Reading a minibinder's interface with UPF0235 protein DB31_5848

The target is DB31_5848, a small bacterial protein of the UPF0235 family. The site of interest spans two helical stretches and their neighbouring loops, where nonpolar side chains and exposed backbone lie among charged residues.

Target sequence: MAKPWLKPLPDGVELALLIQPRASRTRVVGEHDGLLKIQLAAPPVDGEANAALVEFLAKQLGIPRRQVELLAGDASRRKRVALRGVDAPQVEAVMSGGT

Starting binder sequence: SAPARAAAVKRKIRAAQRKLKRKIQALIKYEERKGSKKAVRKVKAALEAIERYRKRVERSLKGNDDPDELEEWLGRVKNYNRLFLAHIIREAAQ

Co-folded model of the target and the binder:
Amino acid sequence: MAKPWLKPLPDGVELALLIQPRASRTRVVGEHDGLLKIQLAAPPVDGEANAALVEFLAKQLGIPRRQVELLAGDASRRKRVALRGVDAPQVEAVMSGGT
Amino acid sequence: SAPARAAAVKRKIRAAQRKLKRKIQALIKYEERKGSKKAVRKVKAALEAIERYRKRVERSLKGNDDPDELEEWLGRVKNYNRLFLAHIIREAAQ
């Protein structure tokens, strides 16, 4: 069954995320209202939270940082992010609310 | 030199990919010895996913010759490989 937070793109995927800043650690928490909820160990300052999110996603998916692009939600907890050079099964394997 | 460093890190990235494949192959043998046919099918499917992943990594390597960026990427590849393997082990247990 397709994940509501994951949309395939021609050379990657797009994620719909709900960000919770000021967490003790950065991790995928699970789904919330069709969004993938991610806790960030970063203050809610726009530049720092966005940079922490980009670094986390690059590390989680094993891709260079430049293959992670914030599409929308620069100042919002609801963000859309493109991941280049991955496919949906790769993302689901490591982002589907679990270990 | 920077070119030599970049080449060395690329070799490490490729070695990490080979190591992941060997771990999945070992898991297949383990599940076969247990007689867990469903688990064997799941882990064998992971080999196909790993080959697609290897090909994407190779395409990304062609455009990257910065040794520092490659070192950072190597760490990310190792982290993803750990997460992917944990996922497959969990799936095989279900």
């Amino acid at each position: 069954m397709a994940k509501p937070w994951l949309k395939p793109l021609p050379d990657g995927v797009e994620l719909a995320l709900l960000i919770q800043p000021r967490a003790s650690r950065t991790r995928v928490v699970g789904e919330h209202d069709g969004l993938l909820k991610i806790q960030l160990a970063a203050p809610p300052v726009d530049g720092e939270a966005n940079a922490a999110l980009v670094e986390f996603l690059a590390k989680q998916l094993g891709i260079p940082r430049r293959q992670v692009e914030l599409l929308a939600g620069d100042a919002s907890r609801r963000k859309r992010v493109a991941l280049r050079g991955v496919d949906a099964p790769q993302v689901e394997a490591v982002m589907s609310g679990g270990t | 030199s920077a070119p030599a460093r970049a080449a060395a890190v690329k070799r490490k990235i490729r070695a990490a990919q080979r190591k992941l494949k060997r771990k999945i192959q070992a898991l297949i043998k383990y599940e076969e010895r247990k007689g867990s046919k469903k688990a064997v099918r799941k882990v064998k499917a992971a080999l196909e996913a790993i080959e697609r992943y290897r090909k994407r990594v190779e395409r990304s390597l062609k455009g990257n010759d910065d040794p520092d960026e490659l070192e950072e990427w190597l760490g990310r590849v190792k982290n993803y490989n750990r997460l992917f393997l944990a996922h497959i082990i969990r799936e095989a247990a279900q």

One side of the site runs from target A58 to Q67, and the other from target G85 to V94. The 94-residue binder faces them with its second and third helices. Each round mutates the reference, meaning the best design so far, and is compared with it. All structures and binding effects here are computed, and it would take experiments to confirm them. Residues belong to the binder unless marked as the target's.

1. What comes of R to P at position 52, N to V at position 64 and F to G at position 84? The variant is predicted to bind far more weakly. In the reference, R52 forms a salt bridge with target D87, loop residue N64 grazes target R66, and F84 rests on target A93. The variant cannot be placed reliably on the target. Proline and glycine both tend to destabilize helices, a plausible cause, though no mutation is tested alone.

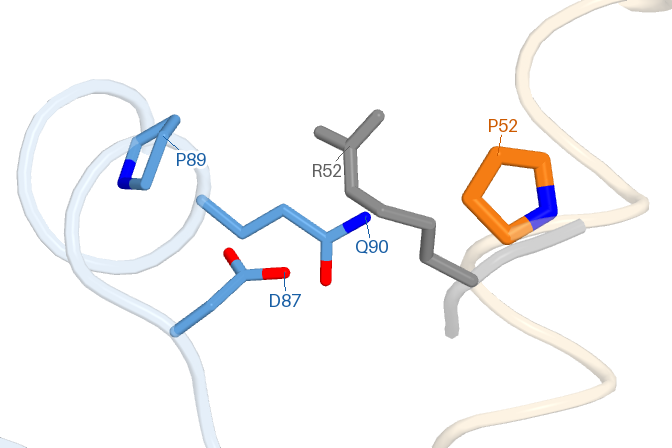
R to P at position 52, with the old side chain gray, the new one orange, and target D87, P89 and Q90 blue. These views use one predicted model apiece and draw its polar contacts as dashes; the text follows the consensus of the predictions, so the two can differ.

2. How does R to L at position 76 fare? It is less likely to bind, by the model. R76, on the third helix, pairs with target E55 and lies against target A58, K59 and G62, although it also sits near the like charge of target R65. The leucine variant has no dependable pose. A wholly nonpolar side chain may be a poor match for these polar surroundings.

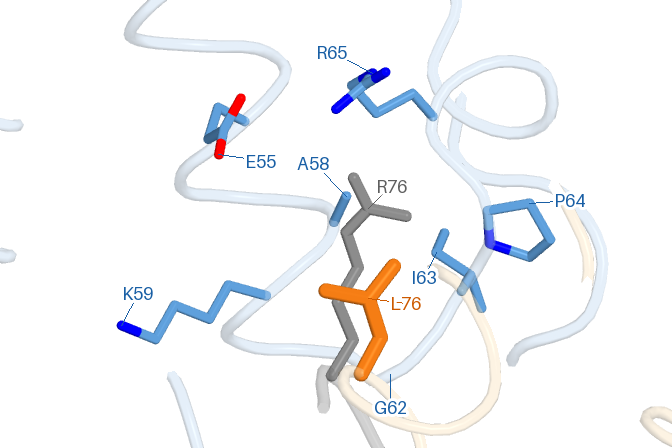
R to L at position 76, beside target E55, A58, K59, G62 and R65.

3. What does Y to F at position 80 do? It is predicted to diminish binding sharply. Y80 sits on the third helix at the centre of the interface, against target L61, G62 and V94. Phenylalanine lacks only the hydroxyl, yet no convincing complex emerges. That hydroxyl has no modelled hydrogen bond to the target, so the contacts leave the loss unexplained.

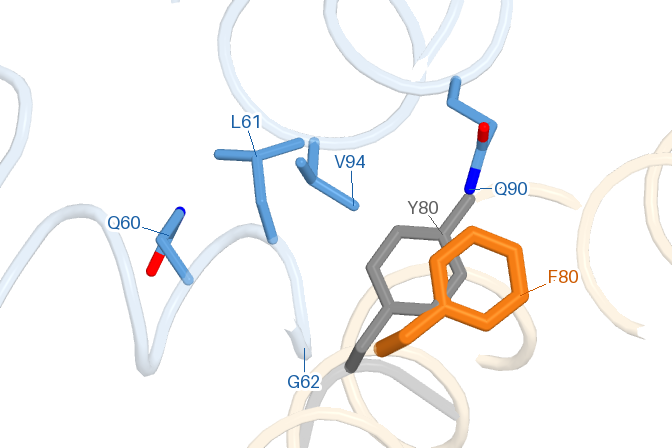
Y to F at position 80, overlaid on the reference pose near target L61, G62 and V94.

4. What about Y to F at position 53, N to S at position 64 and N to K at position 79? Predicted binding is much weaker. Y53 and N64 only skim the target, whereas N79 lies against target K59 and hydrogen bonds to its backbone. Putting one lysine beside another could cause repulsion, but the new pose is uncertain and the mutations cannot be separated.

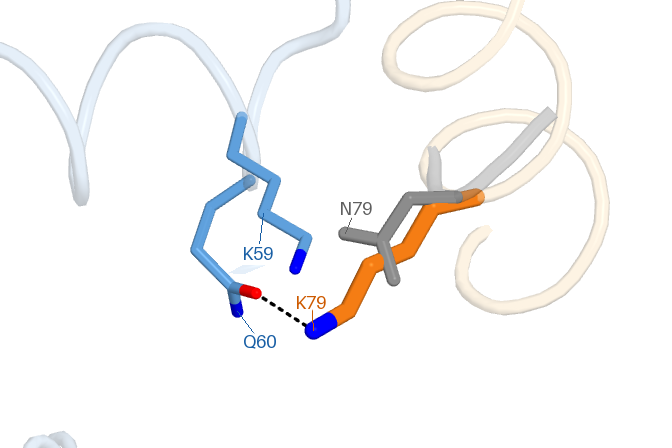
N to K at position 79, next to target K59 and Q60.

5. What follows from N to H at position 79 with L to I at position 83? Predicted binding is about the same, and the reference stays. Histidine still touches target K59 and exchanges the hydrogen bond to that backbone for one to target Q60. Isoleucine covers target Q60 and V94 just as leucine does. Both replacements appear to do much the same job as the originals.

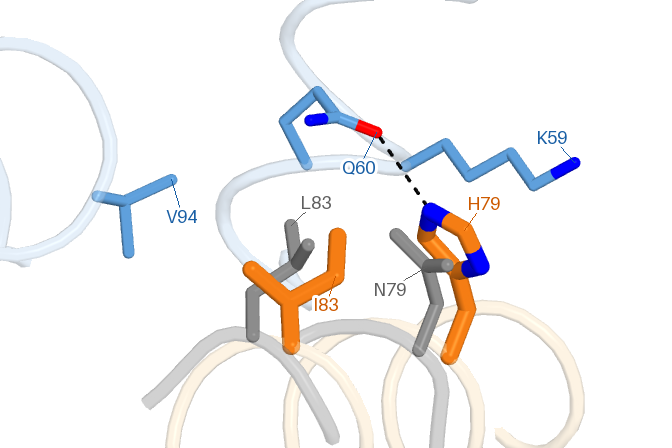
N to H at position 79 and L to I at position 83, with target K59, Q60 and V94.

6. How does the design respond to Y to W at position 80? It is far less likely to bind, by the model. Tryptophan's double ring may fit awkwardly where tyrosine meets target L61, G62 and V94. Without a trustworthy pose for the variant, that remains an inference from its shape.

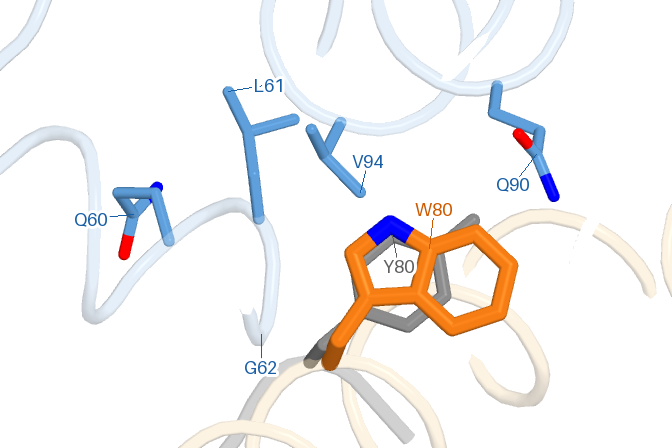
Y to W at position 80, among target Q60, L61, G62, Q90 and V94.

7. Where do R to H at position 56, H to I at position 87 and R to H at position 90 lead? To a large drop in predicted binding. R56 stretches along target G85, V86 and D87, with a salt bridge to target D87 and a hydrogen bond to target Q90. H87 touches target A93, and R90 hardly reaches the target. The variant's placement is unresolved. Histidine, shorter and mostly neutral, probably cannot replace R56, though the other mutations may contribute.

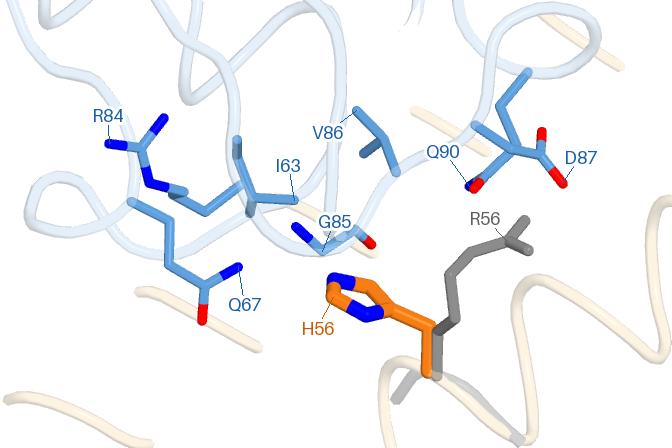
R to H at position 56, overlaid on the reference pose near target G85, V86, D87 and Q90.

8. What is the effect of N to I at position 64? The design is predicted to bind far more tightly and becomes the reference. Where asparagine merely brushes target R66, isoleucine settles against target P64, and the backbone of neighbouring G63 gains a hydrogen bond to target R66. Proline's nonpolar ring is a natural partner for isoleucine, and their contact may hold the binder's loop in position for that bond.

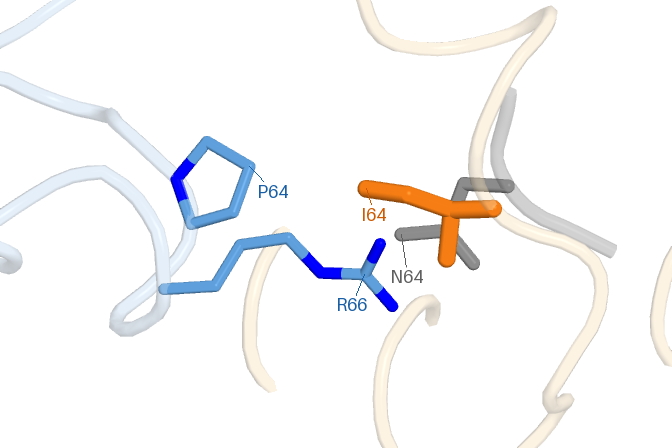
N to I at position 64, beside target P64 and R66.

9. With I64 in place, what do R to K at position 56 and Y to M at position 80 do? They are predicted to diminish binding greatly. Lysine still reaches target G85 and V86 but loses the salt bridge to target D87. Methionine keeps target L61, G62 and V94 while trading target Q90 for Q60. Y53 gains contacts with target G62 and Q90, apparently too little to offset the loss of the bridge, the aromatic ring or both.

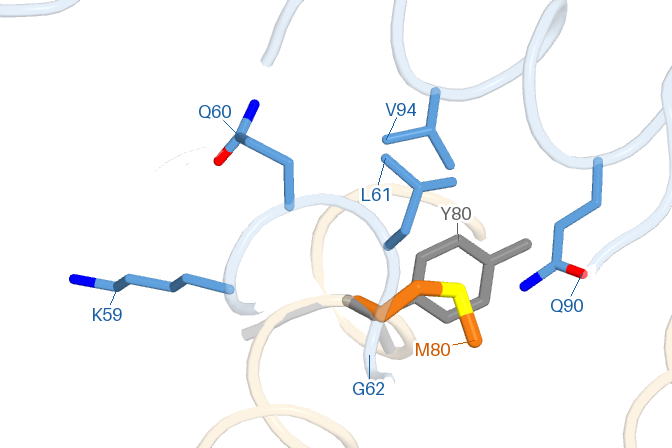
Y to M at position 80, with target Q60, L61, G62, Q90 and V94.

10. How do V to Q at position 77 and Y to W at position 80 fare together? The pair is predicted to bind much more weakly. Position 77 only grazes target G62 either way. Tryptophan holds on to target L61, G62 and Q90, but both it and L83 lose target V94, while Y53 again picks up contacts. The bulkier ring may push the third helix away from that nonpolar spot.

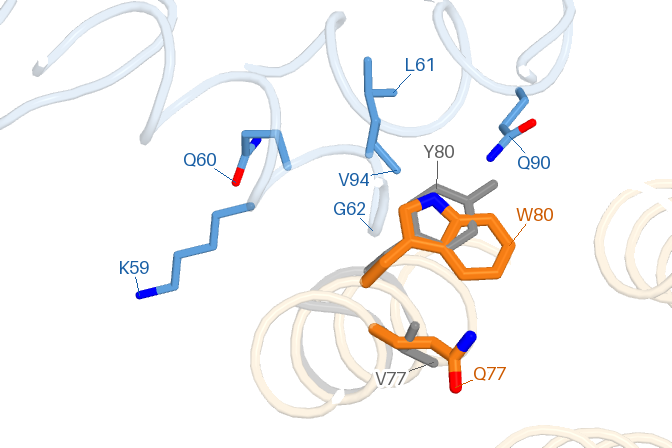
Y to W at position 80 and V to Q at position 77, near target L61, G62, Q90 and V94.

11. What results from A to V at position 49, Y to N at position 53 and Y to F at position 80? The combination is predicted to boost binding, and all three mutations carry forward. On the second helix, V49 reaches target Q90, which alanine does not, and N53 replaces a glancing contact with packing and a hydrogen bond to the same glutamine. F80 keeps tyrosine's contacts and adds target Q60. Since F80 alone fares badly in round 3, its value seems to depend on the surrounding residues, which here also include I64.

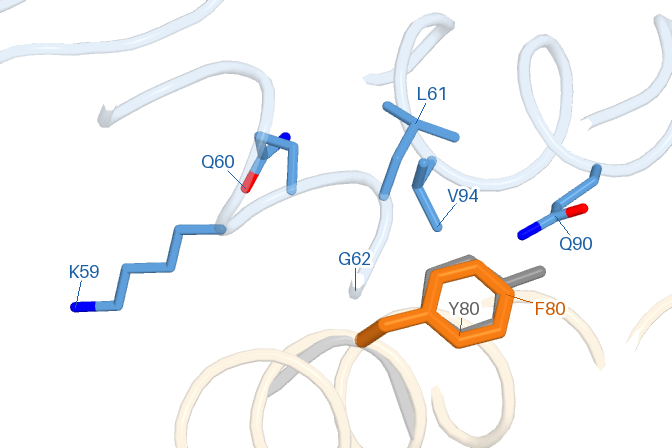
Y to F at position 80, among target Q60, L61, G62, Q90 and V94.

12. What about R to P at position 76 with N to V at position 79? By the model, this variant is far less likely to bind. In the reference, both positions lie against target K59, and N79 hydrogen bonds to its backbone. No reliable new pose is available. Proline probably distorts the third helix, and valine's side chain cannot form a hydrogen bond, so either could be responsible.

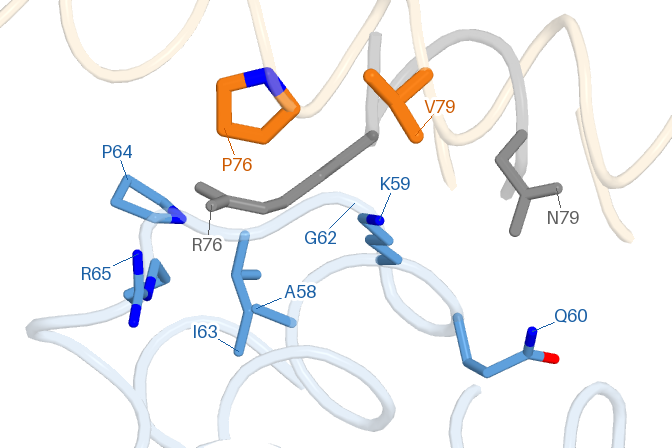
R to P at position 76 and N to V at position 79, facing target A58, K59, Q60 and G62.

13. What happens with F to Q at position 80? Predicted binding falls steeply. Glutamine still touches target Q60, L61, G62 and V94, and loses only target Q90. Having similar neighbours need not mean fitting equally well: a flexible, polar amide is probably a poor substitute for a flat ring against leucine and valine.

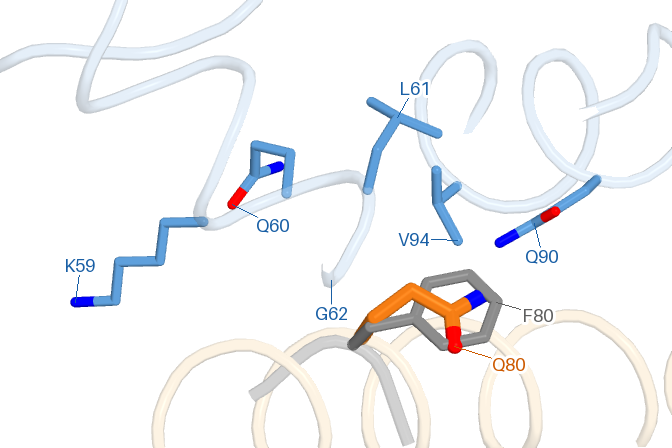
F to Q at position 80, with target Q60, L61, G62, Q90 and V94.

14. How do R to K at position 56 and F to M at position 84 compare with the reference? The variant is predicted to bind far more weakly. Lysine loses arginine's hold on target G85, V86 and D87, methionine loses target A93, and F80 slips off target Q60. As in round 9, keeping the positive charge does not keep the salt bridge. Arginine's reach and broad tip may matter, though neither round isolates that mutation.

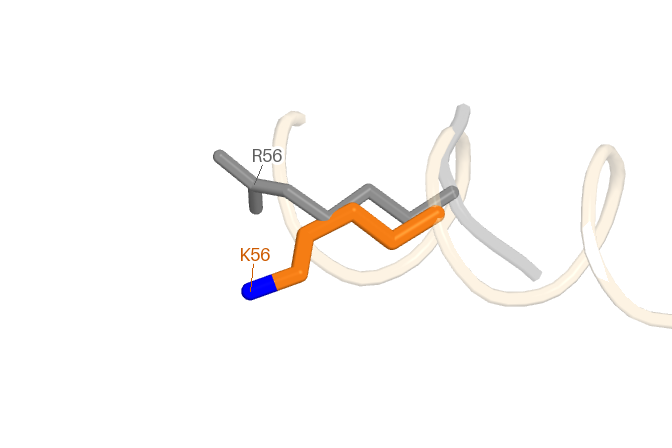
R to K at position 56, with the old binder overlaid on the new pose and no target residue near enough to draw.

15. What comes of R to N at position 76 and I to V at position 88? This design is predicted to bind more tightly and takes over as the reference. Asparagine gives up the salt bridge to target E55, stays against target A58, K59 and G62, and hydrogen bonds to the backbone of target I63, which the leucine side chain of round 2 cannot do. E72 now pairs with target R65, and I64 extends to target R66. Position 88 has no lasting target contact before or after, so N76 is the likelier cause, though it is untested alone.

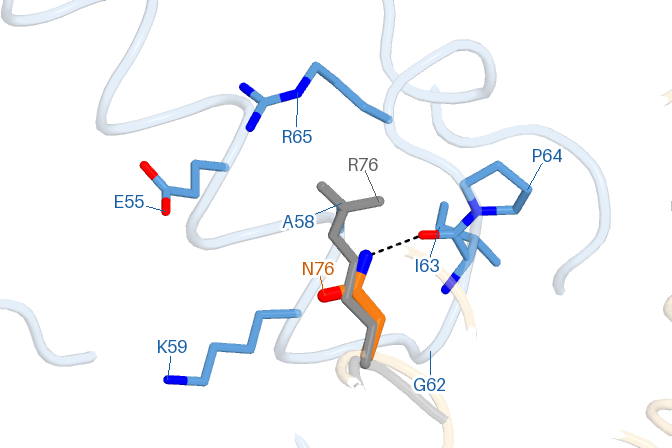
R to N at position 76, beside target E55, A58, K59, G62, I63 and R65.

16. What do E to F at position 72 and L to Y at position 83 bring? A large loss of predicted binding. E72 offers a negative charge to target R65, and L83 fits against target Q60 and V94. Phenylalanine cannot make that salt bridge, and tyrosine may be too large for leucine's place. The complex is too uncertain to show which matters more.

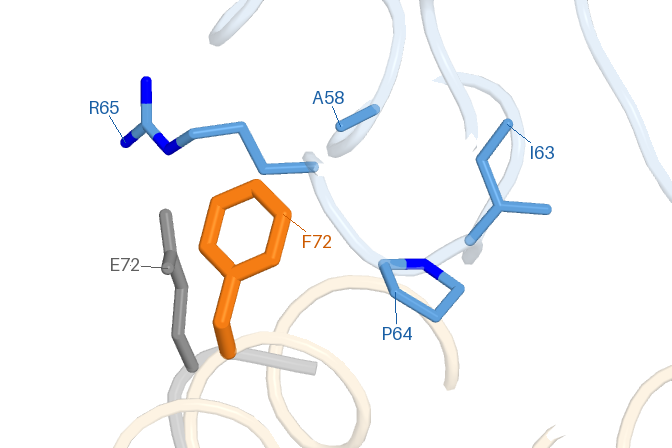
E to F at position 72, overlaid on the reference pose near target A58, I63, P64 and R65.

17. Where do N to R at position 53, R to D at position 59 and W to F at position 73 leave the design? It is about as likely to bind, by the model, so the reference holds. R53 keeps the hydrogen bond to target Q90 and also bonds to the backbone of target L61 and G62. F73 still covers target I63 and P64 but lacks tryptophan's bond to target G62, while D59 gives up a faint contact with target D11. Elsewhere, S60 and G63 gain contacts and R56 loses its salt bridge. The gains and losses seem to cancel.

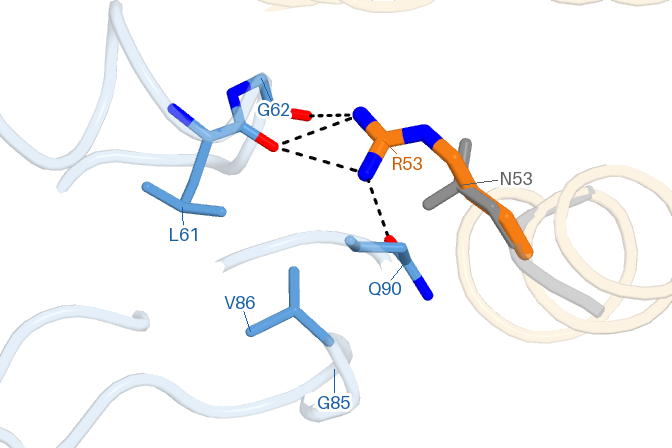
N to R at position 53, with target L61, G62, G85, V86 and Q90.

18. What is the effect of A to Y at position 46 and G to E at position 75? Predicted binding is essentially unchanged, and neither mutation is kept. These helical positions make no steady contact with the target in either form, which probably explains their tolerance. V49 picks up target P89 without evident benefit.

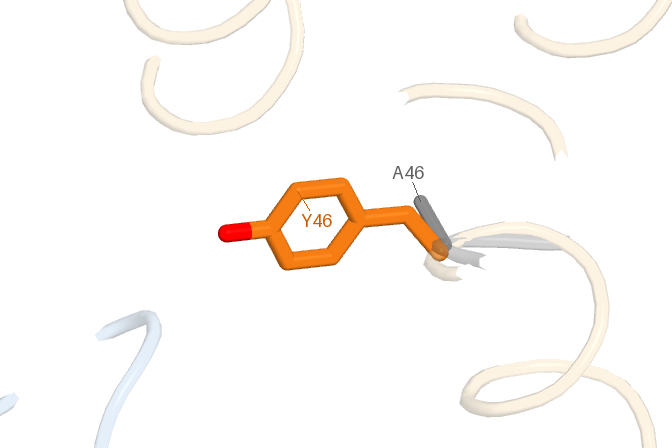
A to Y at position 46, with no target residue near enough to draw.

19. How does F to E at position 84 fare? It is predicted to bind more weakly. Phenylalanine rests on target A93, whereas glutamate finds no stable partner. N53 also loses target Q90 and F80 loses target Q60, although the G63 backbone bonds to target R66. Alanine's methyl group offers little to a charged side chain, and losing that contact may loosen the nearby interface.

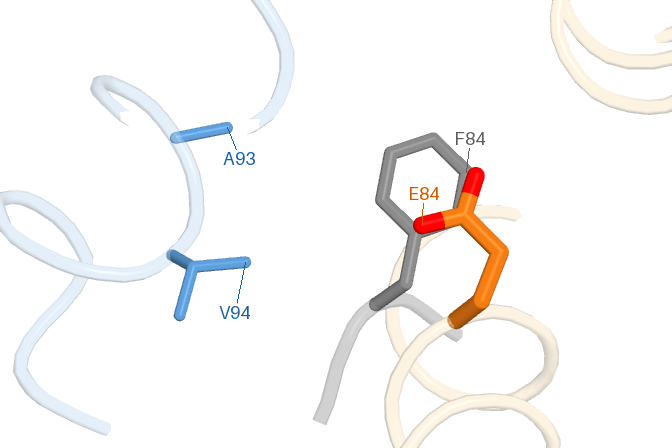
F to E at position 84, near target A93 and V94.

The best design overall is the one from round 15, which is predicted to bind far more tightly than the start. It carries I64 from round 8, V49, N53 and F80 from round 11, and N76 and V88 from round 15.

Final binder sequence: SAPARAAAVKRKIRAAQRKLKRKIQALIKYEERKGSKKAVRKVKAALEVIERNRKRVERSLKGIDDPDELEEWLGNVKNFNRLFLAHVIREAAQ

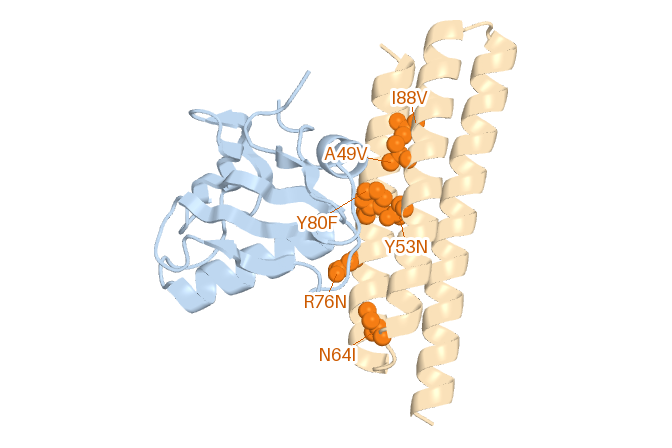
The final complex, with the target pale blue, the binder pale orange and side chains that differ from the start as orange spheres.

The predictions favor a nonpolar centre on the binder's third helix. Position 80 wants a single aromatic ring over target L61, G62 and V94: tyrosine in the starting context, or phenylalanine in a design with I64 and with V49 and N53 engaging target Q90. Beside it, leucine or perhaps isoleucine suits position 83, and F84 and H87 cover target A93. W73 and I64 lie against target P64, with isoleucine at position 64 giving the clearest predicted gain from a single mutation.

Around that centre, the predictions favor matched polar groups. R52 and R56 meet target D87, E69 and E72 meet target R66 and R65, and compact asparagines at positions 76 and 79 hydrogen bond to exposed target backbone. They disfavor tryptophan or glutamine at position 80, leucine at 76 and glutamate at 84. On the less direct evidence of combined mutations, they also argue against replacing R56, putting lysine at 79 or methionine at 80, introducing aromatic rings at 72 and 83, and placing proline or glycine where the helices meet the target.